Fitting a minibinder to a DUF2695 protein

A surface that mixes oily and charged side chains poses an awkward chemical problem. A binder has to shield the oily patches from water without burying a charge that has no partner. Our site, on a DUF2695 domain-containing protein from Actinomycetes, is such a mixture: mostly helical, with alanines and larger hydrophobic residues set among acidic ones.

The target sequence: MTHTPATEAEEFVAELAEALTAPDPGECVFCYLARMTGQFGCDTTPRWARRWRERCAPRATALLRRLAARGGFCDCEVFLNGWSYRADLLVLDPDSGLLDWPLEDPACEGVRAGSTQGCALWVPRRRDR

The starting binder, a 63-residue minibinder: RKRFTRKQKRILRRYIRRLFALFERWVDVFDFRDFDDGDDDGDDYELFRRYKDFLAKLLRRLI

This is the structural model for those sequences.
Amino acid sequence: MTHTPATEAEEFVAELAEALTAPDPGECVFCYLARMTGQFGCDTTPRWARRWRERCAPRATALLRRLAARGGFCDCEVFLNGWSYRADLLVLDPDSGLLDWPLEDPACEGVRAGSTQGCALWVPRRRDR
Amino acid sequence: RKRFTRKQKRILRRYIRRLFALFERWVDVFDFRDFDDGDDDGDDYELFRRYKDFLAKLLRRLI
């Protein structure tokens, strides 16, 4: 690789991006997705789920398919369709009368290395009734 | 958008110092004159601003 101004700039930016977006040790996939989409947004792809898999559970090659099977075709749809915080973590919005996510993310309760399960904060959403 | 965490803010402060060090090494080597309108010869602020904008575009593509 030739060491030029352009390649140094690209390496610098790549290092910064990695450092800002690294999963925390033991952080489950859903806490990571909530944190990343909250800070950086969803780009209509499963980019944060893919990154989490690559860094935390590289052998879990079916993860994105499992997320999509519950309607999670991008990172935000994971929460719209597939999984939610436990109901006891939600807060009442007095203006709407509906339960909503807490203002501050609850701390991830952790998962074993390589696990693709949600930590104890998360439950699968109910299917249609 | 949610705020950055304390850990992320420390990372950014460290990388800001590296950004300045990288700029100082490149300001004398990197020719920005392809975008020069002739008015700002020797203006290090304009060269730094162009460099900052380039890095910001790269970062937005990665995040």

Every structure and effect described here comes from a structural model, so treat them as plausible predictions that no experiment has checked. Each mutant is made from the parent, the best design so far, and compared with it. Mutations are always in the binder, which begins with no reliable position on the target.

Threonine in place of both Arg1 and Arg25, with asparagine in place of Gln8, is predicted to make the binder hold the target less well. Two positive charges go, which might matter near an acidic surface, but neither design docks convincingly enough to tell. The parent stays.

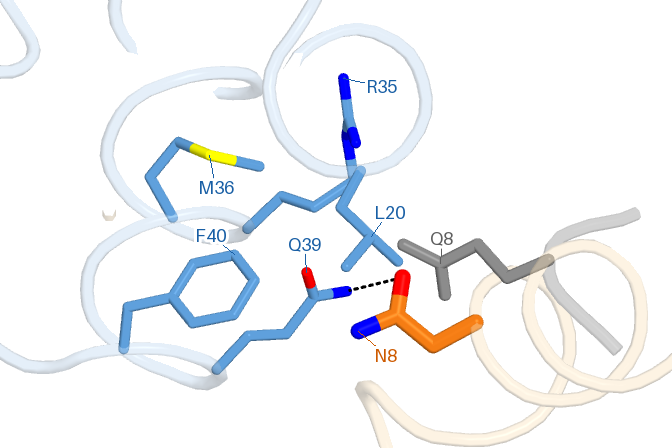
Asparagine in place of Gln8 near the target's Leu20, Arg35, Gln39 and Phe40, with the old side chain gray, the new one orange and target residues blue. Throughout, dashed lines are the polar contacts of just the one model drawn; the text goes by what most predictions agree on, which may be fewer bonds.

Arginine in place of Leu58 is predicted to be about neutral for binding. This trades a hydrocarbon side chain for a charge in the second helix, yet the binder remains unsettled, and the mutation is not kept.

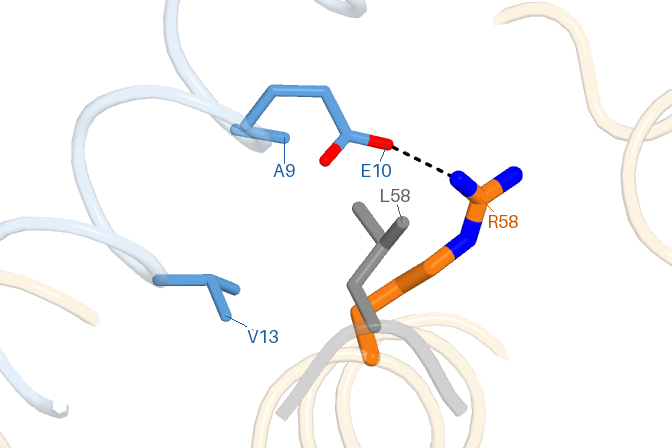
Arginine in place of Leu58, with the target's Ala9, Glu10 and Val13.

For leucine in place of Phe30, the prediction in a word is neutral. A smaller oily group in the first helix leaves the docking uncertain, so Phe30 stays.

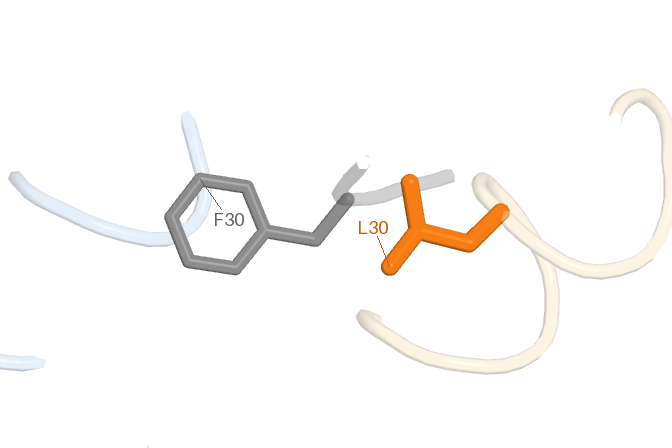
Leucine in place of Phe30, superimposed, with no target residue near enough to draw.

With glutamine in place of Arg1 and leucine in place of both Lys2 and Ile63, binding is expected to decrease. The mutations sit at the chain's two ends, and there are no dependable contacts to apportion the loss. All are dropped.

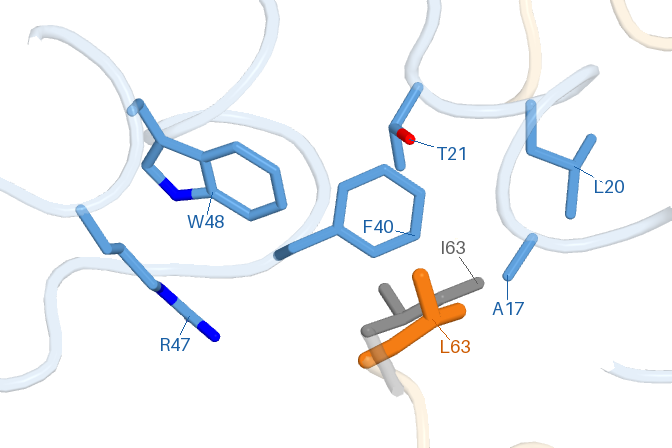
Leucine in place of Ile63, with the target's Leu20, Thr21, Phe40, Arg47 and Trp48.

Isoleucine in place of Arg25, aspartate in place of Leu58 and glutamate in place of Leu59 make for worse predicted binding. Adding acids may be a poor way to approach an acidic target, though without a settled complex that is a guess. The parent is unchanged.

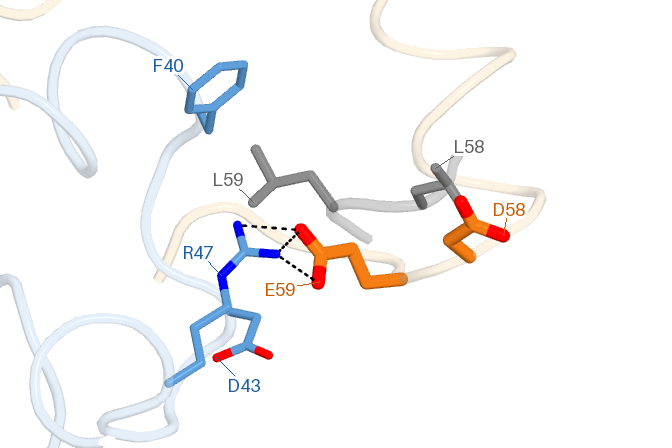
Aspartate and glutamate in place of Leu58 and Leu59, superimposed, with the target's Phe40, Asp43 and Arg47.

Alanine in place of Arg1 and Leu22, methionine in place of Phe30 and tyrosine in place of Leu55 together hinder binding in the model. Both helices are altered, but no trustworthy interface emerges to explain the result, and we discard the set.

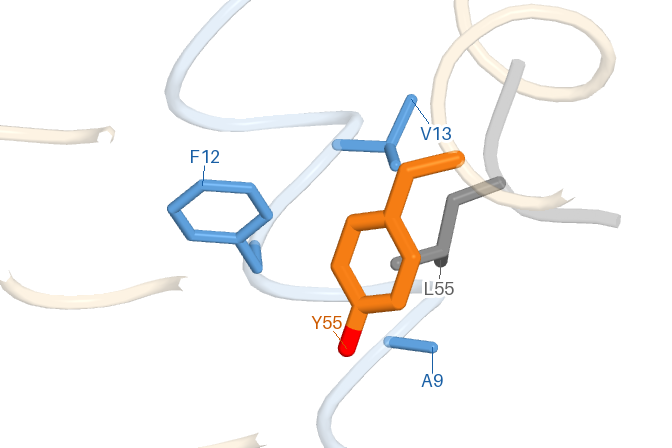
Tyrosine in place of Leu55, with the target's Ala9, Phe12 and Val13.

Take glutamate in place of Gln8, glutamine in place of Arg18, lysine in place of Leu19 and valine in place of Ile63, and the computed verdict is worse. The first helix loses an oily side chain and has its charges rearranged. The docking is still too vague to say why that fails, and the parent stands.

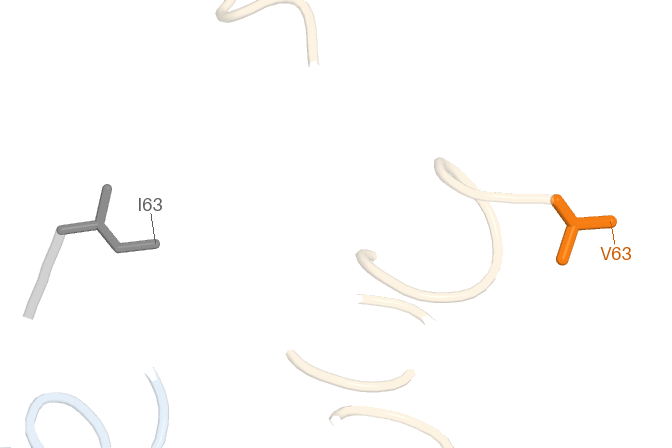
Valine in place of Ile63, superimposed, with no target residue near enough to draw.

Given arginine in place of Lys7 and tyrosine in place of Leu62, binding is expected to increase. The binder now settles into a definite position. Arg7, in its first helix, forms a salt bridge with the target's Asp24. Tyr62, in its second, lies over the target's Val13, Ala14 and Ala17 and hydrogen-bonds to Glu10. Alanines leave room for a broad ring, which may be why tyrosine fits, but the two mutations share the credit. This becomes the parent.

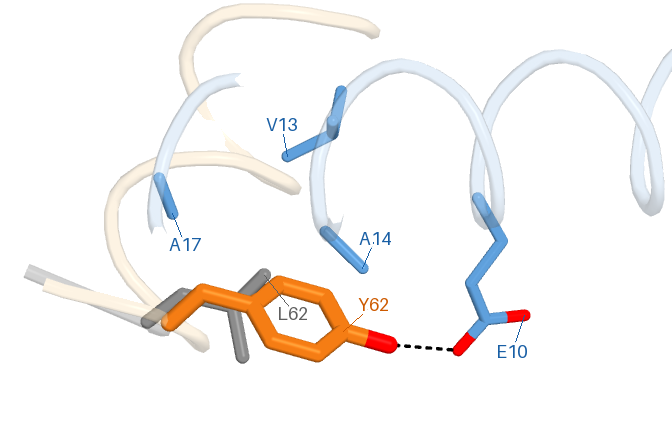
Tyrosine in place of Leu62, with the target's Glu10, Val13, Ala14 and Ala17.

Alanine in place of Arg6, proline in place of Gln8, arginine in place of Asp28 and glycine in place of Asp31 are predicted to make it bind better. Of these, only position 8 steadily touches the target. Glutamine there hydrogen-bonded to the target's Gln39 and Leu20 backbone, whereas proline, often tolerated at the start of a helix, simply rests against Gln39.

Nearby, the binder's Lys2 lets go of the target's Ala34 and Gly38, while its Arg3 gains a salt bridge to the target's Asp105. The binder's Arg7 also comes up against the target's like-charged Arg35. The rearranged N-terminus or the removal of two acids could explain the gain, and all four mutations are carried forward.

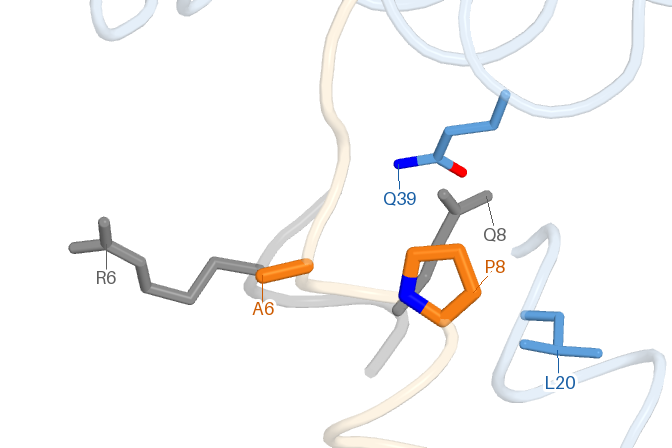
Proline in place of Gln8 and alanine in place of Arg6, superimposed, with the target's Leu20 and Gln39.

On this parent, arginine in place of Leu58 neither helps nor hinders predicted binding appreciably. Leucine touched the target's Ala9, Glu10 and Val13. Arginine gives up Ala9 but adds a salt bridge to Glu10, while the binder's Ile63 slips off the target's Leu20. Gains and losses seem to cancel, and leucine stays.

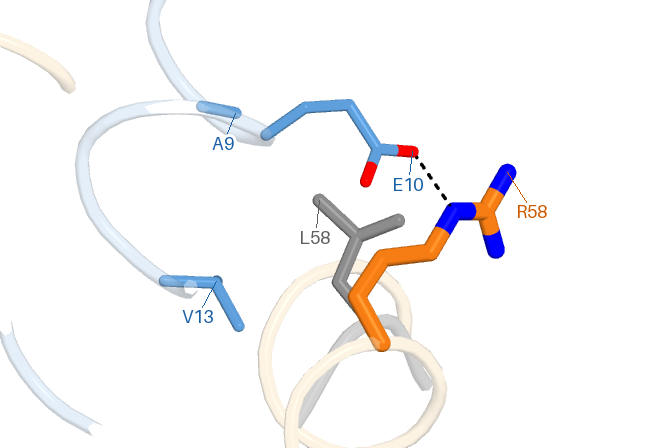
Arginine in place of Leu58, beside the target's Ala9, Glu10 and Val13.

Valine in place of Leu19, aspartate in place of Tyr62 and tryptophan in place of Ile63 earn a prediction of far worse. The binder loses its defined position. Leu19 had touched the target's Phe12, Tyr62 had covered its Val13 and neighboring alanines, and Ile63 had nestled against its Leu20, Thr21 and Phe40. A charge on an oily patch and a bulky ring in a snug spot are both plausible culprits. None is kept.

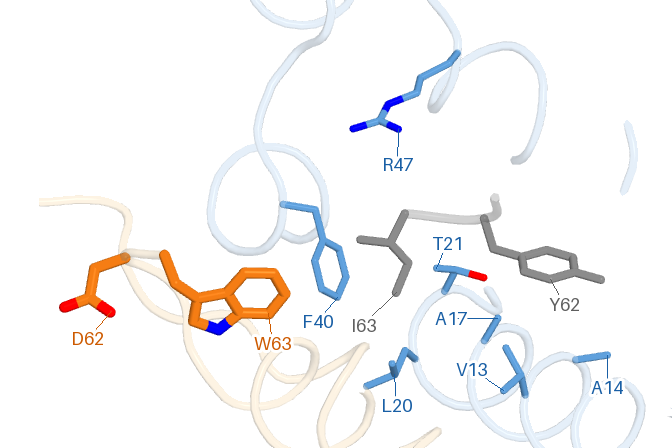
Aspartate in place of Tyr62 and tryptophan in place of Ile63, superimposed, with the target's Val13, Ala14, Ala17, Leu20, Thr21 and Phe40.

With arginine in place of Thr5 and lysine in place of Arg18, expected binding falls. Arg5 swaps a graze of the target's Gln39 for a hydrogen bond to its Gly38 backbone, and Lys18 preserves arginine's contact with the target's Phe12 and salt bridge to Glu15. The binder's Leu55 gains the target's Phe12 as its Leu22 loses the target's Ala9. These contacts offer no clear reason for the decline, and the parent remains.

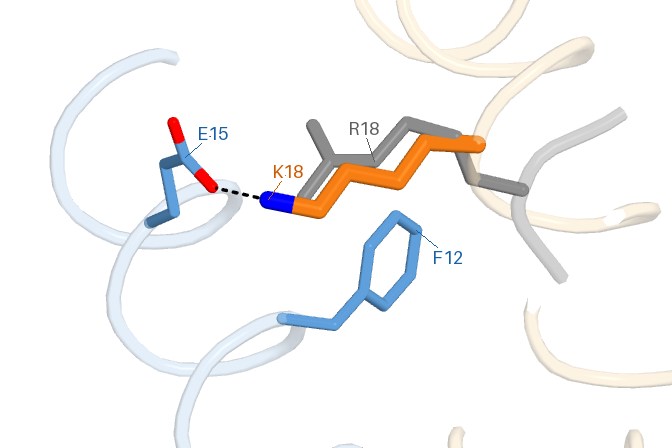
Lysine in place of Arg18, with the target's Phe12 and Glu15.

Glutamine in place of both Arg1 and Tyr15, with isoleucine in place of Phe30, makes the modelled binding far worse. The complex is no longer well defined. Arg1 only brushed the target's Trp101 and Phe30 leaned on its Pro5, but Tyr15 spread across its Phe12, Glu15, Leu16 and Ala19. Losing that ring is the likeliest cause, though it is not tested alone. The mutant is set aside.

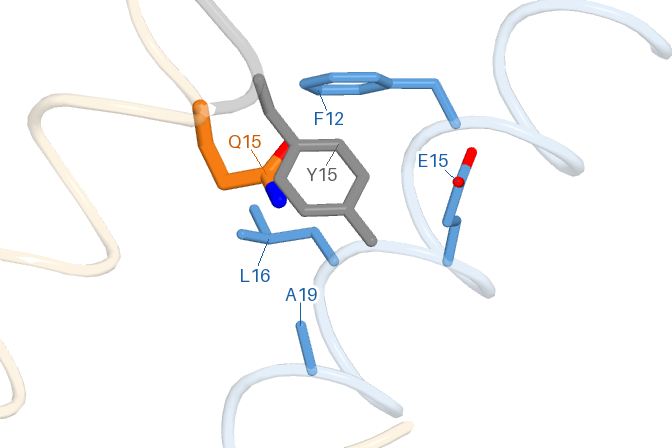
Glutamine in place of Tyr15, with the target's Phe12, Glu15, Leu16 and Ala19.

Tyrosine in place of Phe54 is predicted to help binding. Either ring sits against the target's Ala9, and the neighboring binder residue Leu55 now reaches the target's Phe12. The hydroxyl finds no target partner, so perhaps it just suits a partly exposed spot. Tyr54 joins the parent.

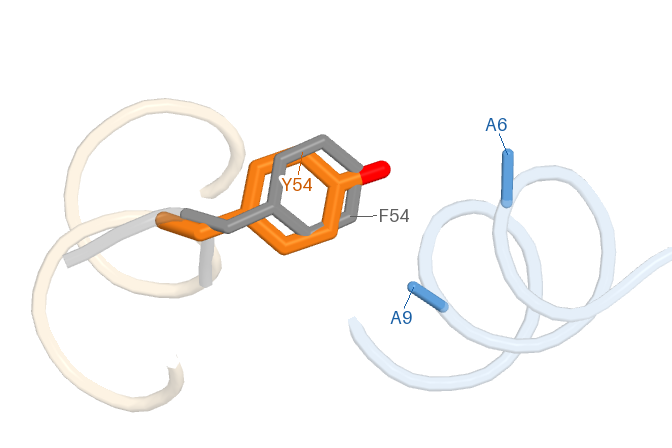
Tyrosine in place of Phe54, with the target's Ala6 and Ala9.

Serine in place of Val29 is, in one predicted word, better. Valine pressed against the target's Pro5, which serine hardly reaches. Less contact does not explain a gain, though a small polar group may be more comfortable at this edge of the interface. Ser29 is kept.

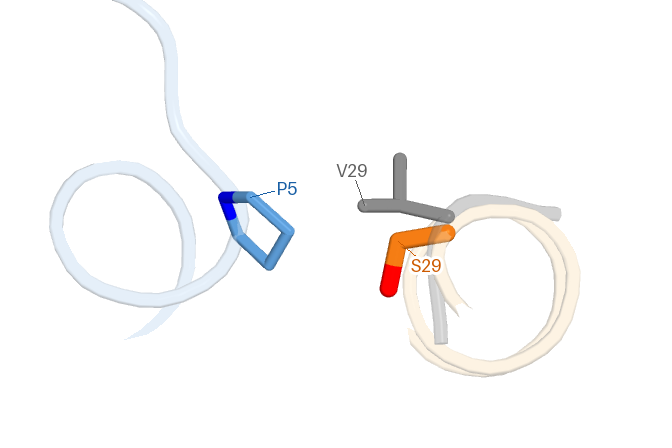
Serine in place of Val29, with the target's Pro5.

Once histidine is in place of Arg7 and arginine in place of Leu59, binding is expected to drop sharply. The docking becomes unreliable. Histidine, shorter and mostly uncharged, is a poor substitute in the salt bridge to the target's Asp24, and arginine brings a charge to where leucine met the target's Val13 and Ala17. Either could be responsible, and both are rejected.

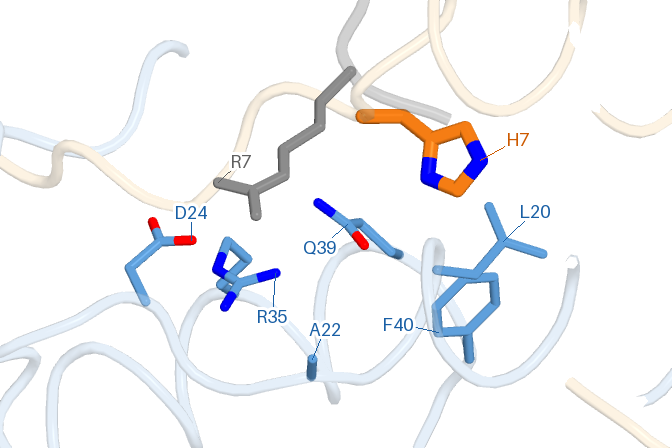
Histidine in place of Arg7, superimposed, with the target's Asp24, Arg35, Gln39 and Phe40.

Leucine in place of Tyr45 is predicted to leave binding about the same. Neither side chain makes lasting contact with the target from this part of the second helix, so the parent keeps its tyrosine.

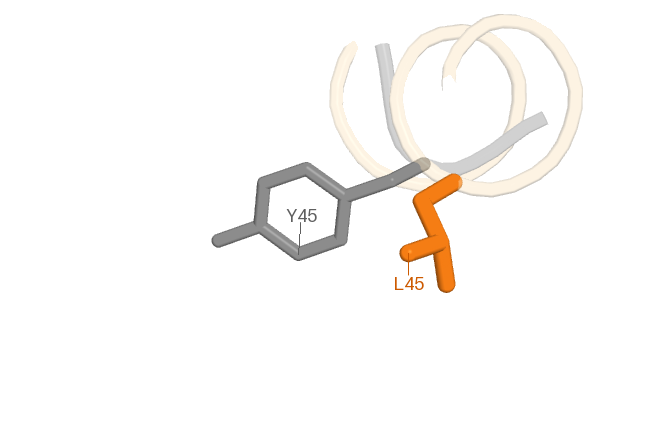
Leucine in place of Tyr45, with no target residue near enough to draw.

Tryptophan in place of Leu55 and valine in place of Tyr62 greatly hinder predicted binding. Once more the binder has no clear position. Tryptophan may crowd the target's Ala9, Phe12 and Val13, where leucine fitted, while valine is probably too short to cover the target's Ala14 and Ala17 as tyrosine did. The parent is retained.

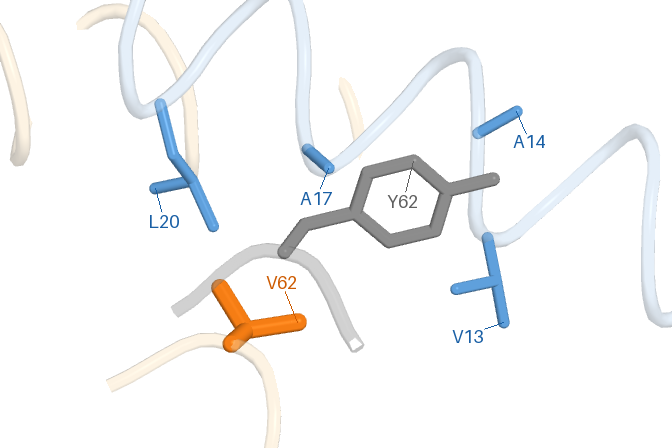
Valine in place of Tyr62, superimposed, with the target's Val13, Ala14, Ala17 and Leu20.

Serine in place of Thr5, with isoleucine in place of both Leu12 and Leu19, comes out better in the model. Their partners on the target are unchanged: a light touch on Gln39 for Ser5, Leu16 for Ile12 and Phe12 for Ile19. Elsewhere, the binder's Lys2, Pro8 and Arg25 pick up the target's Gly41, Phe40 and Glu8, respectively. Meanwhile, the binder's Tyr15 leaves the target's Glu15, and its Leu55 leaves the target's Ala9 and Phe12. This looks like a subtle reseating, with no single mutation to thank, and all three are kept.

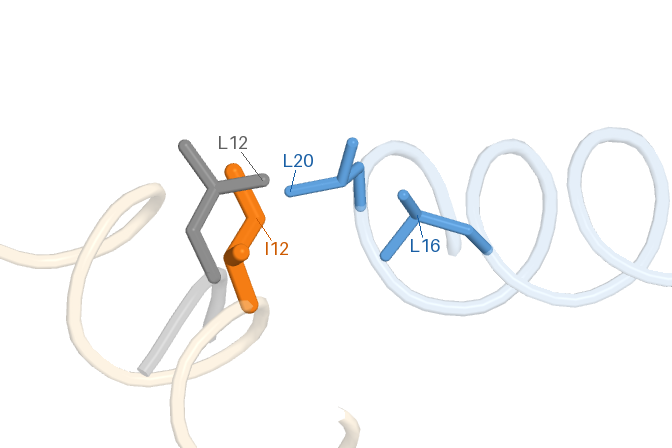
Isoleucine in place of Leu12, with the target's Leu16 and Leu20.

That mutant is the best overall, with a well-defined modelled interface and far better predicted binding than the start.

Its sequence: RKRFSARPKRIIRRYIRRIFALFERWVRSFGFRDFDDGDDDGDDYELFRRYKDYLAKLLRRYI

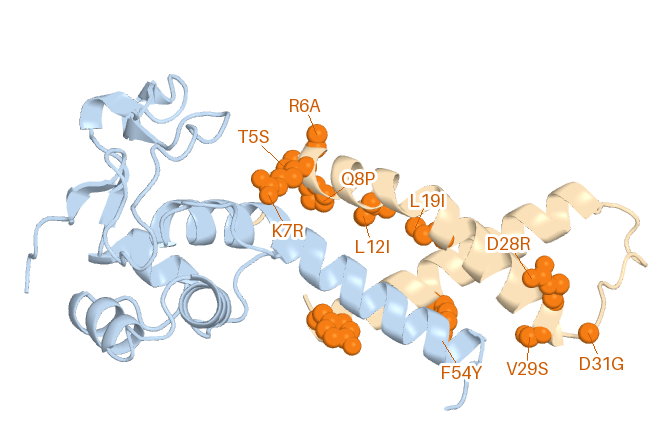
The whole final complex, with the target pale blue, the binder pale orange and side chains that differ from the start as orange spheres.

What the predictions favor is two helices covering the target's oily stripe from Ala9 to Leu20. On the binder's first helix, that means an aromatic ring at 15 and aliphatic side chains at 11, 12 and 19, with Leu22 alongside. On the second, it means tyrosine at 54 and 62 against the target's alanines, leucine at 59, and a terminal Ile63 tucked against the target's Leu20, Phe40 and Trp48.

Around that core, the model favors positive charge. The binder's Arg3, Arg7, Arg18, Arg25 and Arg61 pair with the target's Asp105, Asp24, Glu15, Glu8 and Glu10, respectively. Binder position 58 accepts leucine or arginine, and position 29 prefers serine to valine.

The things to avoid are inferred from combined mutations: shrinking the tyrosines at 15 or 62, putting charges at 59 or 62, forcing tryptophan into 55 or 63, and giving up the positive charge at 7.